Biochemist: How does an antibody grip a largely helical surface where exposed aromatic rings and small alanines lie beside acidic side chains? The target is bacteriohemerythrin from Dechloromonas.

Target sequence: MTEQVVVPLTGIEEIDQQHTQLVKCLDDLQDYIGSSYGFAAGFTALNTLMDYTRFHFAFEEQLLGQWNYPHLDNHIAEHKAIADDVAALWDGIEAGQEIDEKMVQTIRGWILDHIKAEDLQYANFLADSALP

Starting antibody Fv: VH: EVQLQESGPSLVKPSQTLSLTCSVTGDSITKDLWSWIRKFPGNKLEYMGYIFNPEYISYHPSLKSRISITRDTSKNQYYLQLNSVTTEDTATYYCASFLGDVWGAGTTVTVSS VL: DIVLTQSPATLSVTPGDSVSLSCRASQSVISYLHWYQQKSHESPRLLIKYASTLESGIPSRFSGSGSGTDFTLSINSVETEDFGMYFCQQLLDDVITFGGGTKLEIK

Predicted starting complex, target first:
């Protein structure tokens, strides 16, 4: 396994703060793995991550709408795809799947790949659009 | 919007079983952990237990010998059974989401002869 | 069991005062600690989740801080509707527990 990549900065202060918090939520969920904590702690860590992800996605969608980002519909579709994938994992947990290392790494990949690929794209658009 | 409503008897005799129902509307009970909590006279709260599914249930150790929490996903309800009650079980009983953002109004249960 | 000890048991204040309520855990709960308010004849109301996150709809005069074993609920400029009981709850262990409560009352 390679060293974890630090989330790239968008240059948008509130977004960068929210990305830092998302990484913290992901790290908290990772810390559950291999711990002696009970099922409720793992559920709490996952639910905290998912609540914050929904907040962050809603914040981005509102911000990009206010700025008339031309790829907003695609960005919303990416958010929905992640939400649907997490909902399917939740169904698996109900059916007896453990919150395990593989699940945590899958969720981490979805969120970090989204930030790297899609959030930097709108950051570059907004920087270019602000030029006189 | 998620809403919770407790139902069941307000009076139970000592040594009998207290049975309460929590009806959940606005979301499926399979998507969360669901709690039973009670408040004693004197404003003390006790967390009685939670259910996620039949495999993942937790009970307060002092109640473990006489408590049962179950659910019925087809009715979107979950249940409390407390066996062999005494006057010490007189309390207001709440159902709530595990994370505590949604609570029922509570139902006061008196254990008395 | 993780025991939560709240202090003081009763806090008498005048509206407009700023106050701090303490919750101490017998062992680390990391940040898995919630704060609730309960007024007479009402259900508990979540104020602060995960030690420091303000619940939606809760006035900003409420704030939470701490991690590990020592937690504080702060109320900046107490209002008359704030009087009532305050409880902390830990959610780290599968045996979930509440603190004994702090009564906030008018001086």
């Amino acid at each position: 396994m390679t060293e974890q990549v630090v989330v790239p900065l968008t240059g948008i202060e509130e977004i960068d703060q929210q990305h830092t918090q998302l990484v913290k939520c992901l790290d908290d969920l990772q810390d559950y793995i291999g711990s002696s904590y009970g099922f409720a702690a793992g559920f709490t860590a996952l639910n905290t991550l998912m609540d914050y992800t929904r907040f962050h996605f809603a914040f981005e969608e509102q911000l990009l709408g206010q700025w008339n980002y031309p790829h907003l519909d695609n960005h919303i579709a990416e958010h929905k795809a992640i939400a649907d994938d997490v909902a399917a994992l939740w169904d698996g947990i109900e059916a007896g799947q453990e919150i395990d290392e593989k699940m945590v790494q899958t969720i981490r990949g979805w969120i970090l790949d989204h930030i790297k690929a899609e959030d930097l794209q709108y950051a570059n658009f907004l920087a270019d659009s602000a030029l006189p | 919007e998620v809403q919770l409503q407790e139902s069941g008897p307000s009076l139970v005799k000592p040594s009998q079983t207290l049975s309460l129902t929590c009806s959940v509307t606005g979301d499926s009970i399979t998507k969360d952990l669901w709690s039973w909590i009670r408040k004693f006279p004197g404003n003390k709260l006790e967390y009685m237990g939670y259910i996620f599914n039949p495999e993942y249930i937790s009970y307060h150790p002092s109640l473990k010998s006489r408590i049962s929490i179950t659910r019925d996903t087809s009715k979107n309800q979950y249940y409390l059974q407390l066996n062999s009650v005494t006057t010490e079980d007189t309390a207001t009983y709440y159902c709530a989401s595990f994370l505590g953002d949604v609570w029922g109004a509570g139902t006061t249960v008196t254990v008395s002869s | 069991d993780i025991v939560l000890t709240q202090s003081p048991a009763t806090l008498s204040v005048t509206p407009g005062d700023s106050v701090s309520l303490s919750c101490r855990a017998s062992q680390s709960v990391i940040s898995y600690l919630h704060w609730y308010q309960q007024k007479s004849h009402e259900s508990p109301r979540l104020l602060i989740k995960y030690a420091s996150t303000l619940e939606s709809g809760i006035p900003s005069r409420f704030s939470g801080s701490g991690s590990g074993t020592d937690f504080t609920l702060s109320i900046n400029s107490v209002e008359t509707e704030d009087f009532g009981m305050y409880f902390c709850q830990q959610l780290l262990d599968d045996v979930i527990t509440f603190g004994g409560g702090t009564k906030l009352e008018i001086k």

Structural biologist: It has to cover nonpolar patches while leaving charges solvated or paired. The structures and every change in binding here come from prediction, not measurement. Numbering runs sequentially along each chain, without an antibody scheme.

Biochemist: What happens with heavy-chain L33->R and light-chain D94->W?

Structural biologist: The pair ranks far lower, so the start remains the current lead. Heavy-chain L33, in CDR-H1, rests against target F39, A40 and F43, while light-chain D94, in CDR-L3, hydrogen-bonds to the backbone of target F39 and A40. The variant cannot be placed reliably. Burying a charge and losing those bonds could each be responsible.

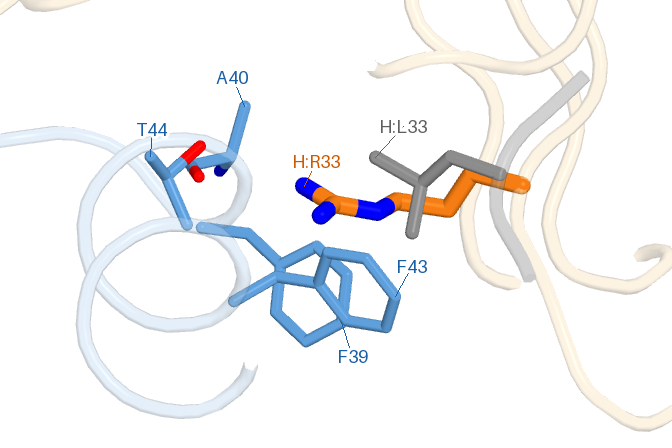
Heavy-chain L33->R overlaid on the starting pose, with the old side chain gray, the new one orange, and target F39, A40, F43 and T44 blue. Dashes in these pictures mark polar contacts in a single prediction; the text follows the consensus of the predictions, so the two can differ.

Biochemist: And heavy-chain F52->L with light-chain L92->M?

Structural biologist: Predicted binding is about the same, and neither is kept. In CDR-H2, the new leucine still meets target F39 and E94, trading I93 for W90. The CDR-L3 methionine touches target Y37, as its predecessor does.

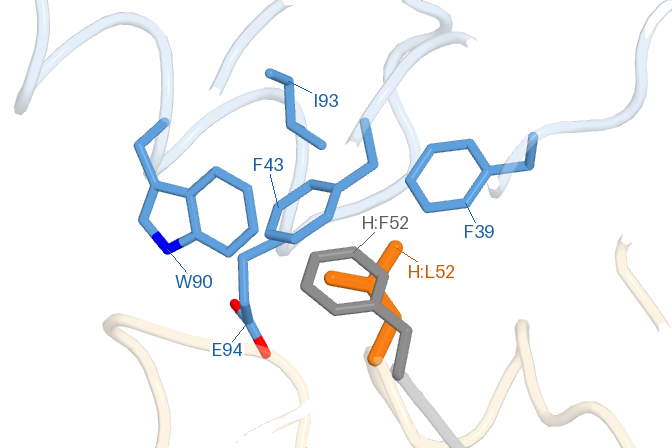
Heavy-chain F52->L among target F39, W90, I93 and E94.

Biochemist: Suppose heavy-chain F52->L comes with light-chain L92->I?

Structural biologist: That ranks level with the start, which stays. Isoleucine preserves the contact with target Y37, while heavy-chain L52 retains only target F39. Gains elsewhere, including heavy-chain F98 against target F43, may compensate.

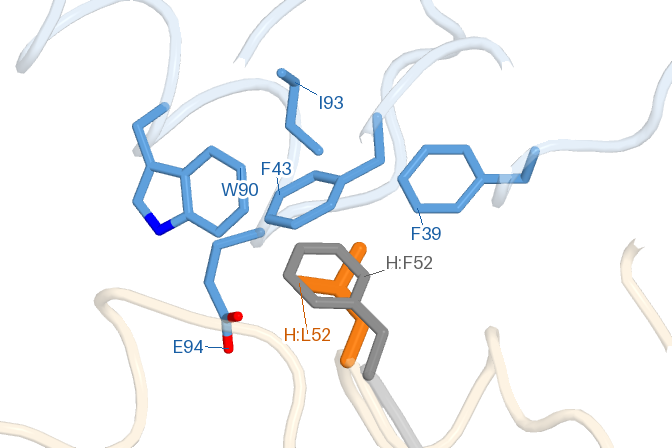
Heavy-chain F52->L with target F39, F43, I93 and E94.

Biochemist: What about heavy-chain K31->R and light-chain D93->S?

Structural biologist: The predicted effect is neutral, and the pair is set aside. The CDR-H1 lysine only grazes target F43 and W90, and arginine finds no lasting partner. Neither residue at light-chain 93 engages the target steadily.

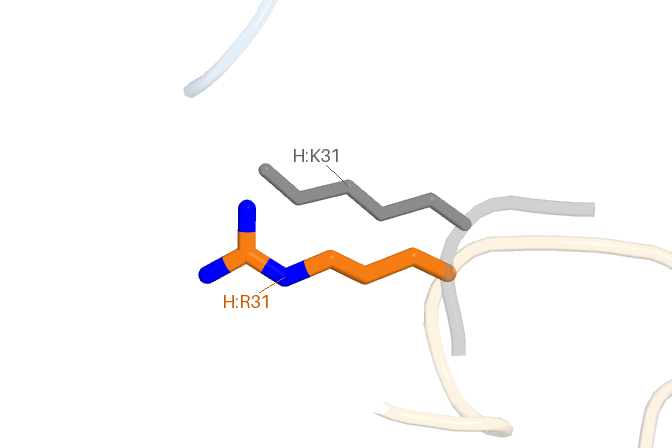
Heavy-chain K31->R, with no target residue near enough to draw.

Biochemist: How do heavy-chain I29->G and K31->L fare?

Structural biologist: The rank hardly moves, so neither is retained. Heavy-chain 29 has no stable target contact either way. The leucine reaches target W90 and E94, but heavy-chain T30 lets go of that glutamate, perhaps an even exchange.

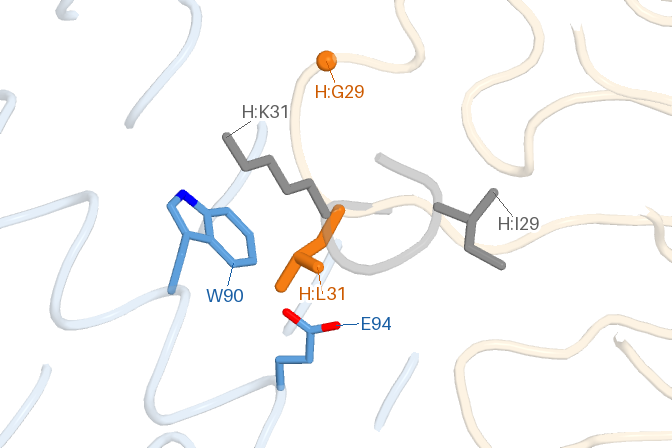
Heavy-chain I29->G and K31->L with target W90 and E94.

Biochemist: What comes of heavy-chain Y56->R with light-chain D93->S?

Structural biologist: This is a better predicted binder and becomes the current lead. The CDR-H2 arginine lies against target F39 as tyrosine does, and adds a salt bridge to target E98. Its long stem and charged tip plausibly suit this boundary between nonpolar and acidic surface. Light-chain 93 still lacks a steady contact, though neither mutation is tested alone.

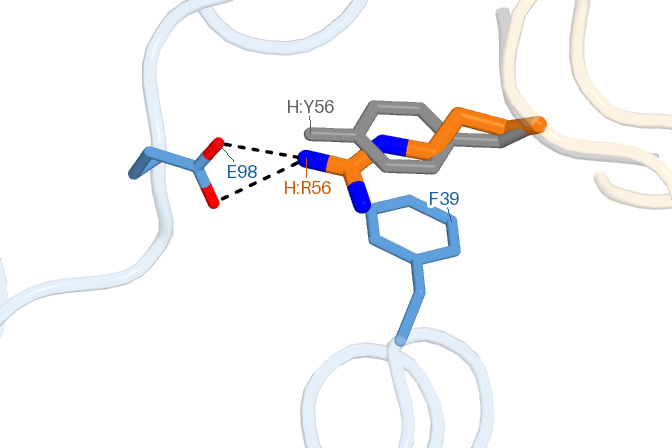
Heavy-chain Y56->R beside target F39 and E98.

Biochemist: And heavy-chain F98->Y and L99->F, in CDR-H3?

Structural biologist: They rank lower and are dropped. Tyrosine keeps the contact with target A40. Phenylalanine settles against target F43 and T44, where leucine merely brushes T44 and N47. A salt bridge from heavy-chain K31 to target D91 disappears, so the added bulk may disturb the surrounding fit.

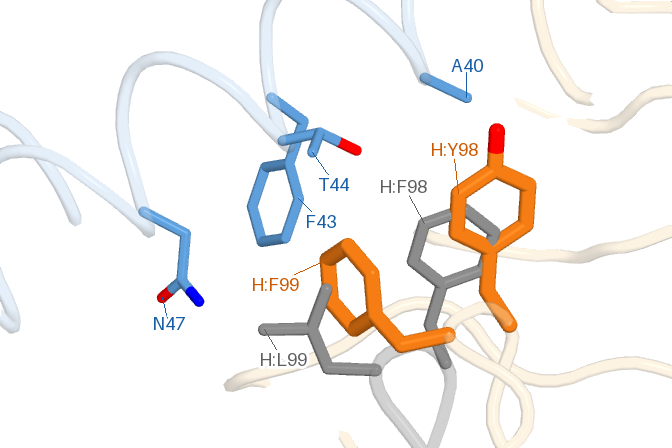
Heavy-chain F98->Y and L99->F with target A40, F43, T44 and N47.

Biochemist: What does heavy-chain D32->N with light-chain I30->H do?

Structural biologist: Expected binding is essentially unchanged, and the current lead stands. The CDR-L1 histidine keeps isoleucine's contact with target Y37 and adds a hydrogen bond, which may only replace one to water. Heavy-chain 32 skims target F43 in both forms.

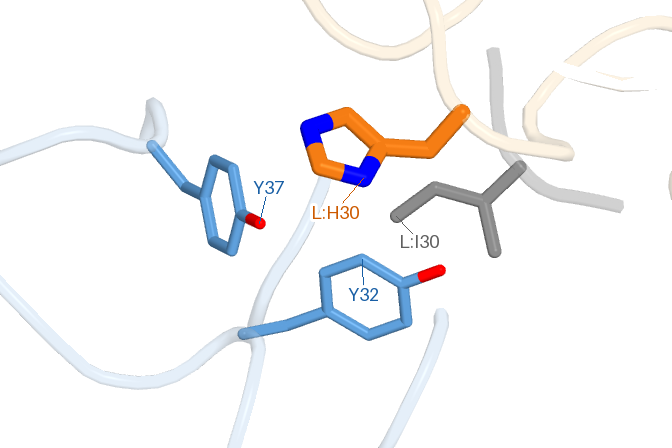
Light-chain I30->H near the target's Y32 and Y37.

Biochemist: How about heavy-chain Y50->T and light-chain D94->E?

Structural biologist: The predicted effect is negative, so both are discarded. Threonine loses the CDR-H2 tyrosine's contact with target A40. Glutamate preserves the backbone hydrogen bonds, but its extra length may shift the binder. Heavy-chain framework R71 also loses its salt bridge to target E94. Either mutation could be to blame.

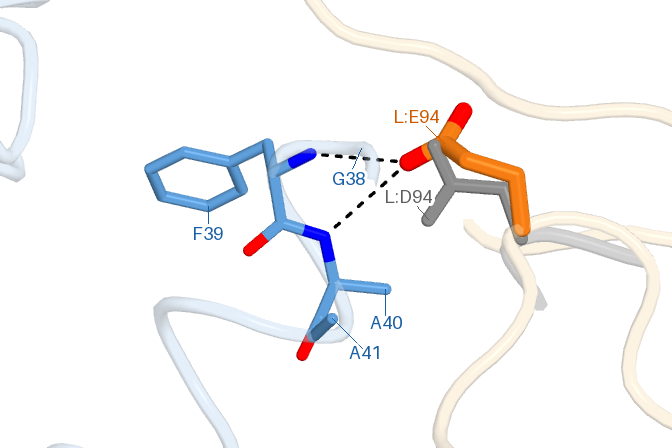
Light-chain D94->E with target G38, F39, A40 and A41.

Biochemist: What follows from heavy-chain D32->Q and R56->Y?

Structural biologist: This variant is expected to be a weaker binder and is not kept. Glutamine, like aspartate, scarcely reaches target F43. Tyrosine still covers target F39 but gives up the bridge to E98. That fits a useful charge pair, although the glutamine could also matter.

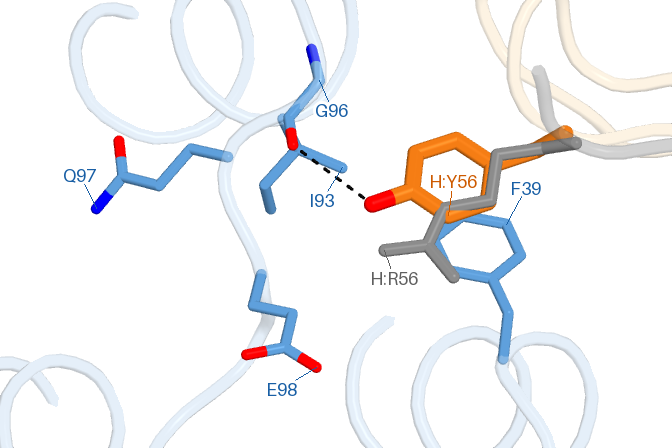
Heavy-chain R56->Y with target F39, I93 and E98.

Biochemist: And a step combining heavy-chain F52->L and F98->L?

Structural biologist: It ranks higher, giving a new current lead. Heavy-chain L52 keeps target F39, I93 and E94 and adds W90, while heavy-chain L98 extends from target A40 to F43. Leucines may nestle among these rings more easily. Heavy-chain F52->L appears in two neutral pairs, so the gain may depend on its partner or on the combination.

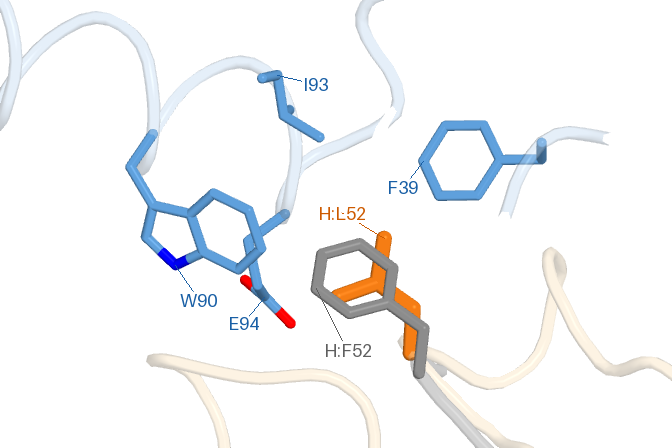
Heavy-chain F52->L beside target F39, W90, I93 and E94.

Biochemist: What about heavy-chain L33->Y with light-chain L92->N?

Structural biologist: That is a far poorer predicted binder, and the current lead holds. Heavy-chain L33 sits against target F39, F43 and W90, and light-chain L92 against target Y37. No trustworthy arrangement emerges for the variant. Tyrosine may crowd the aromatic cluster, and asparagine may cover a ring poorly.

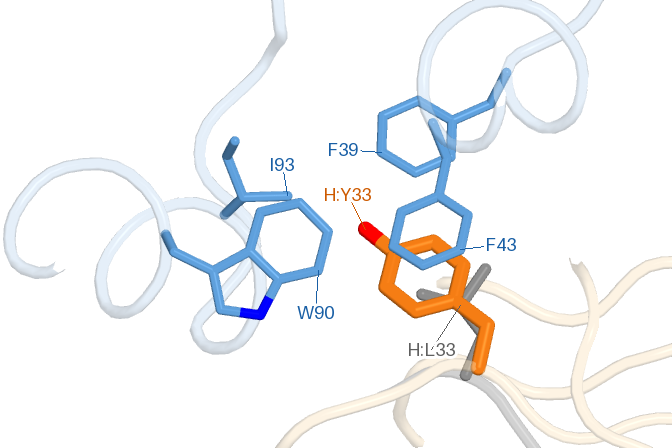
Heavy-chain L33->Y overlaid on the earlier pose, with target F39, F43, W90 and I93.

Biochemist: How do heavy-chain T30->R and light-chain Y50->R compare?

Structural biologist: The predicted effect is positive, and both join the current lead. The CDR-L2 arginine keeps target T44 and exchanges a hydrogen bond to target D28 for one to T48. The heavy-chain arginine loses threonine's contacts with target W90 and E94. These contacts do not readily explain the gain.

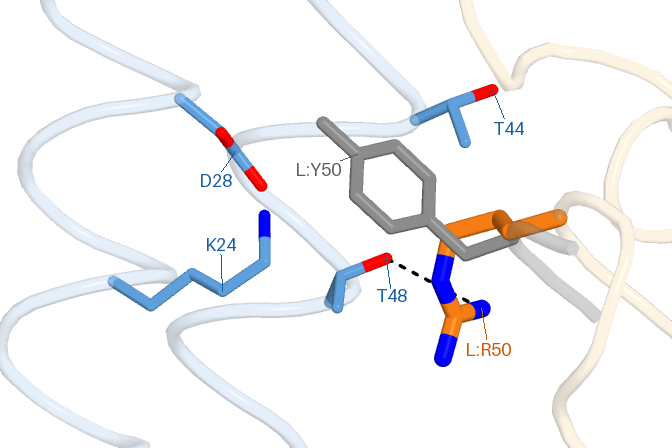
Light-chain Y50->R with target D28, T44 and T48.

Biochemist: And light-chain E55->L with L92->Y?

Structural biologist: They rank far lower and are left out. Light-chain 55, in CDR-L2, has no persistent target contact before or after. Tyrosine retains leucine's contacts with target Y37 and G38 and even adds a hydrogen bond to S36. Light-chain L91 trades contact with target T44 for a backbone bond to A41, but so large a fall remains unexplained.

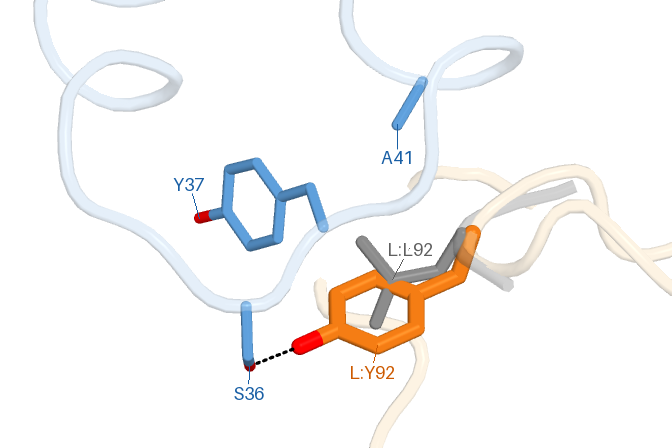
Light-chain L92->Y with target S36, Y37 and A41.

Biochemist: Which design comes out best overall?

Structural biologist: The one carrying heavy-chain T30->R, F52->L, Y56->R and F98->L, plus light-chain Y50->R and D93->S. It ranks far higher than the start, and its interface is confidently modelled.

Its sequence: VH: EVQLQESGPSLVKPSQTLSLTCSVTGDSIRKDLWSWIRKFPGNKLEYMGYILNPERISYHPSLKSRISITRDTSKNQYYLQLNSVTTEDTATYYCASLLGDVWGAGTTVTVSS VL: DIVLTQSPATLSVTPGDSVSLSCRASQSVISYLHWYQQKSHESPRLLIKRASTLESGIPSRFSGSGSGTDFTLSINSVETEDFGMYFCQQLLSDVITFGGGTKLEIK

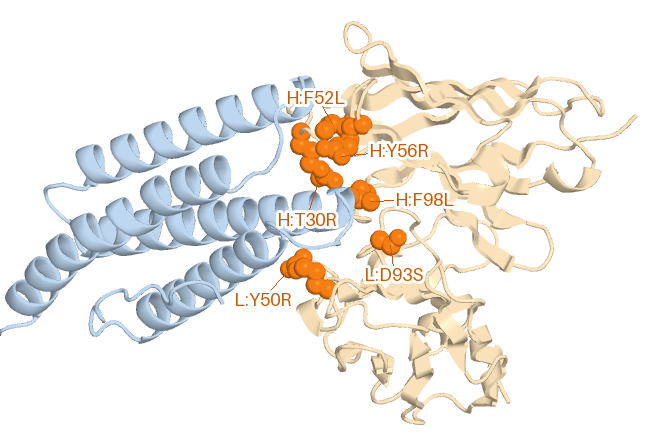
The final complex, with the target pale blue, the binder pale orange and side chains that differ from the start as orange spheres.

Biochemist: So what does this target want from a binder?

Structural biologist: The predictions favor leucines at heavy-chain 33, 52, 98 and 99 over the patch around target F39, A40 and F43, with an aliphatic residue at light-chain 92 against target Y37. Light-chain D94 supplies a short hydrogen-bond acceptor for the target backbone. Around the acidic rim, heavy-chain K31, R56 and R71 pair with target D91, E98 and E94 respectively, while light-chain R50 meets target T44 and T48.

Judging from paired mutations, they disfavor charge or bulk at heavy-chain 33, larger aromatics at heavy-chain 98 and 99, and asparagine or tyrosine at light-chain 92. Pairs that replace light-chain D94 or heavy-chain R56, or shrink heavy-chain Y50, also rank lower. An extra hydrogen bond is no guarantee of stronger predicted binding.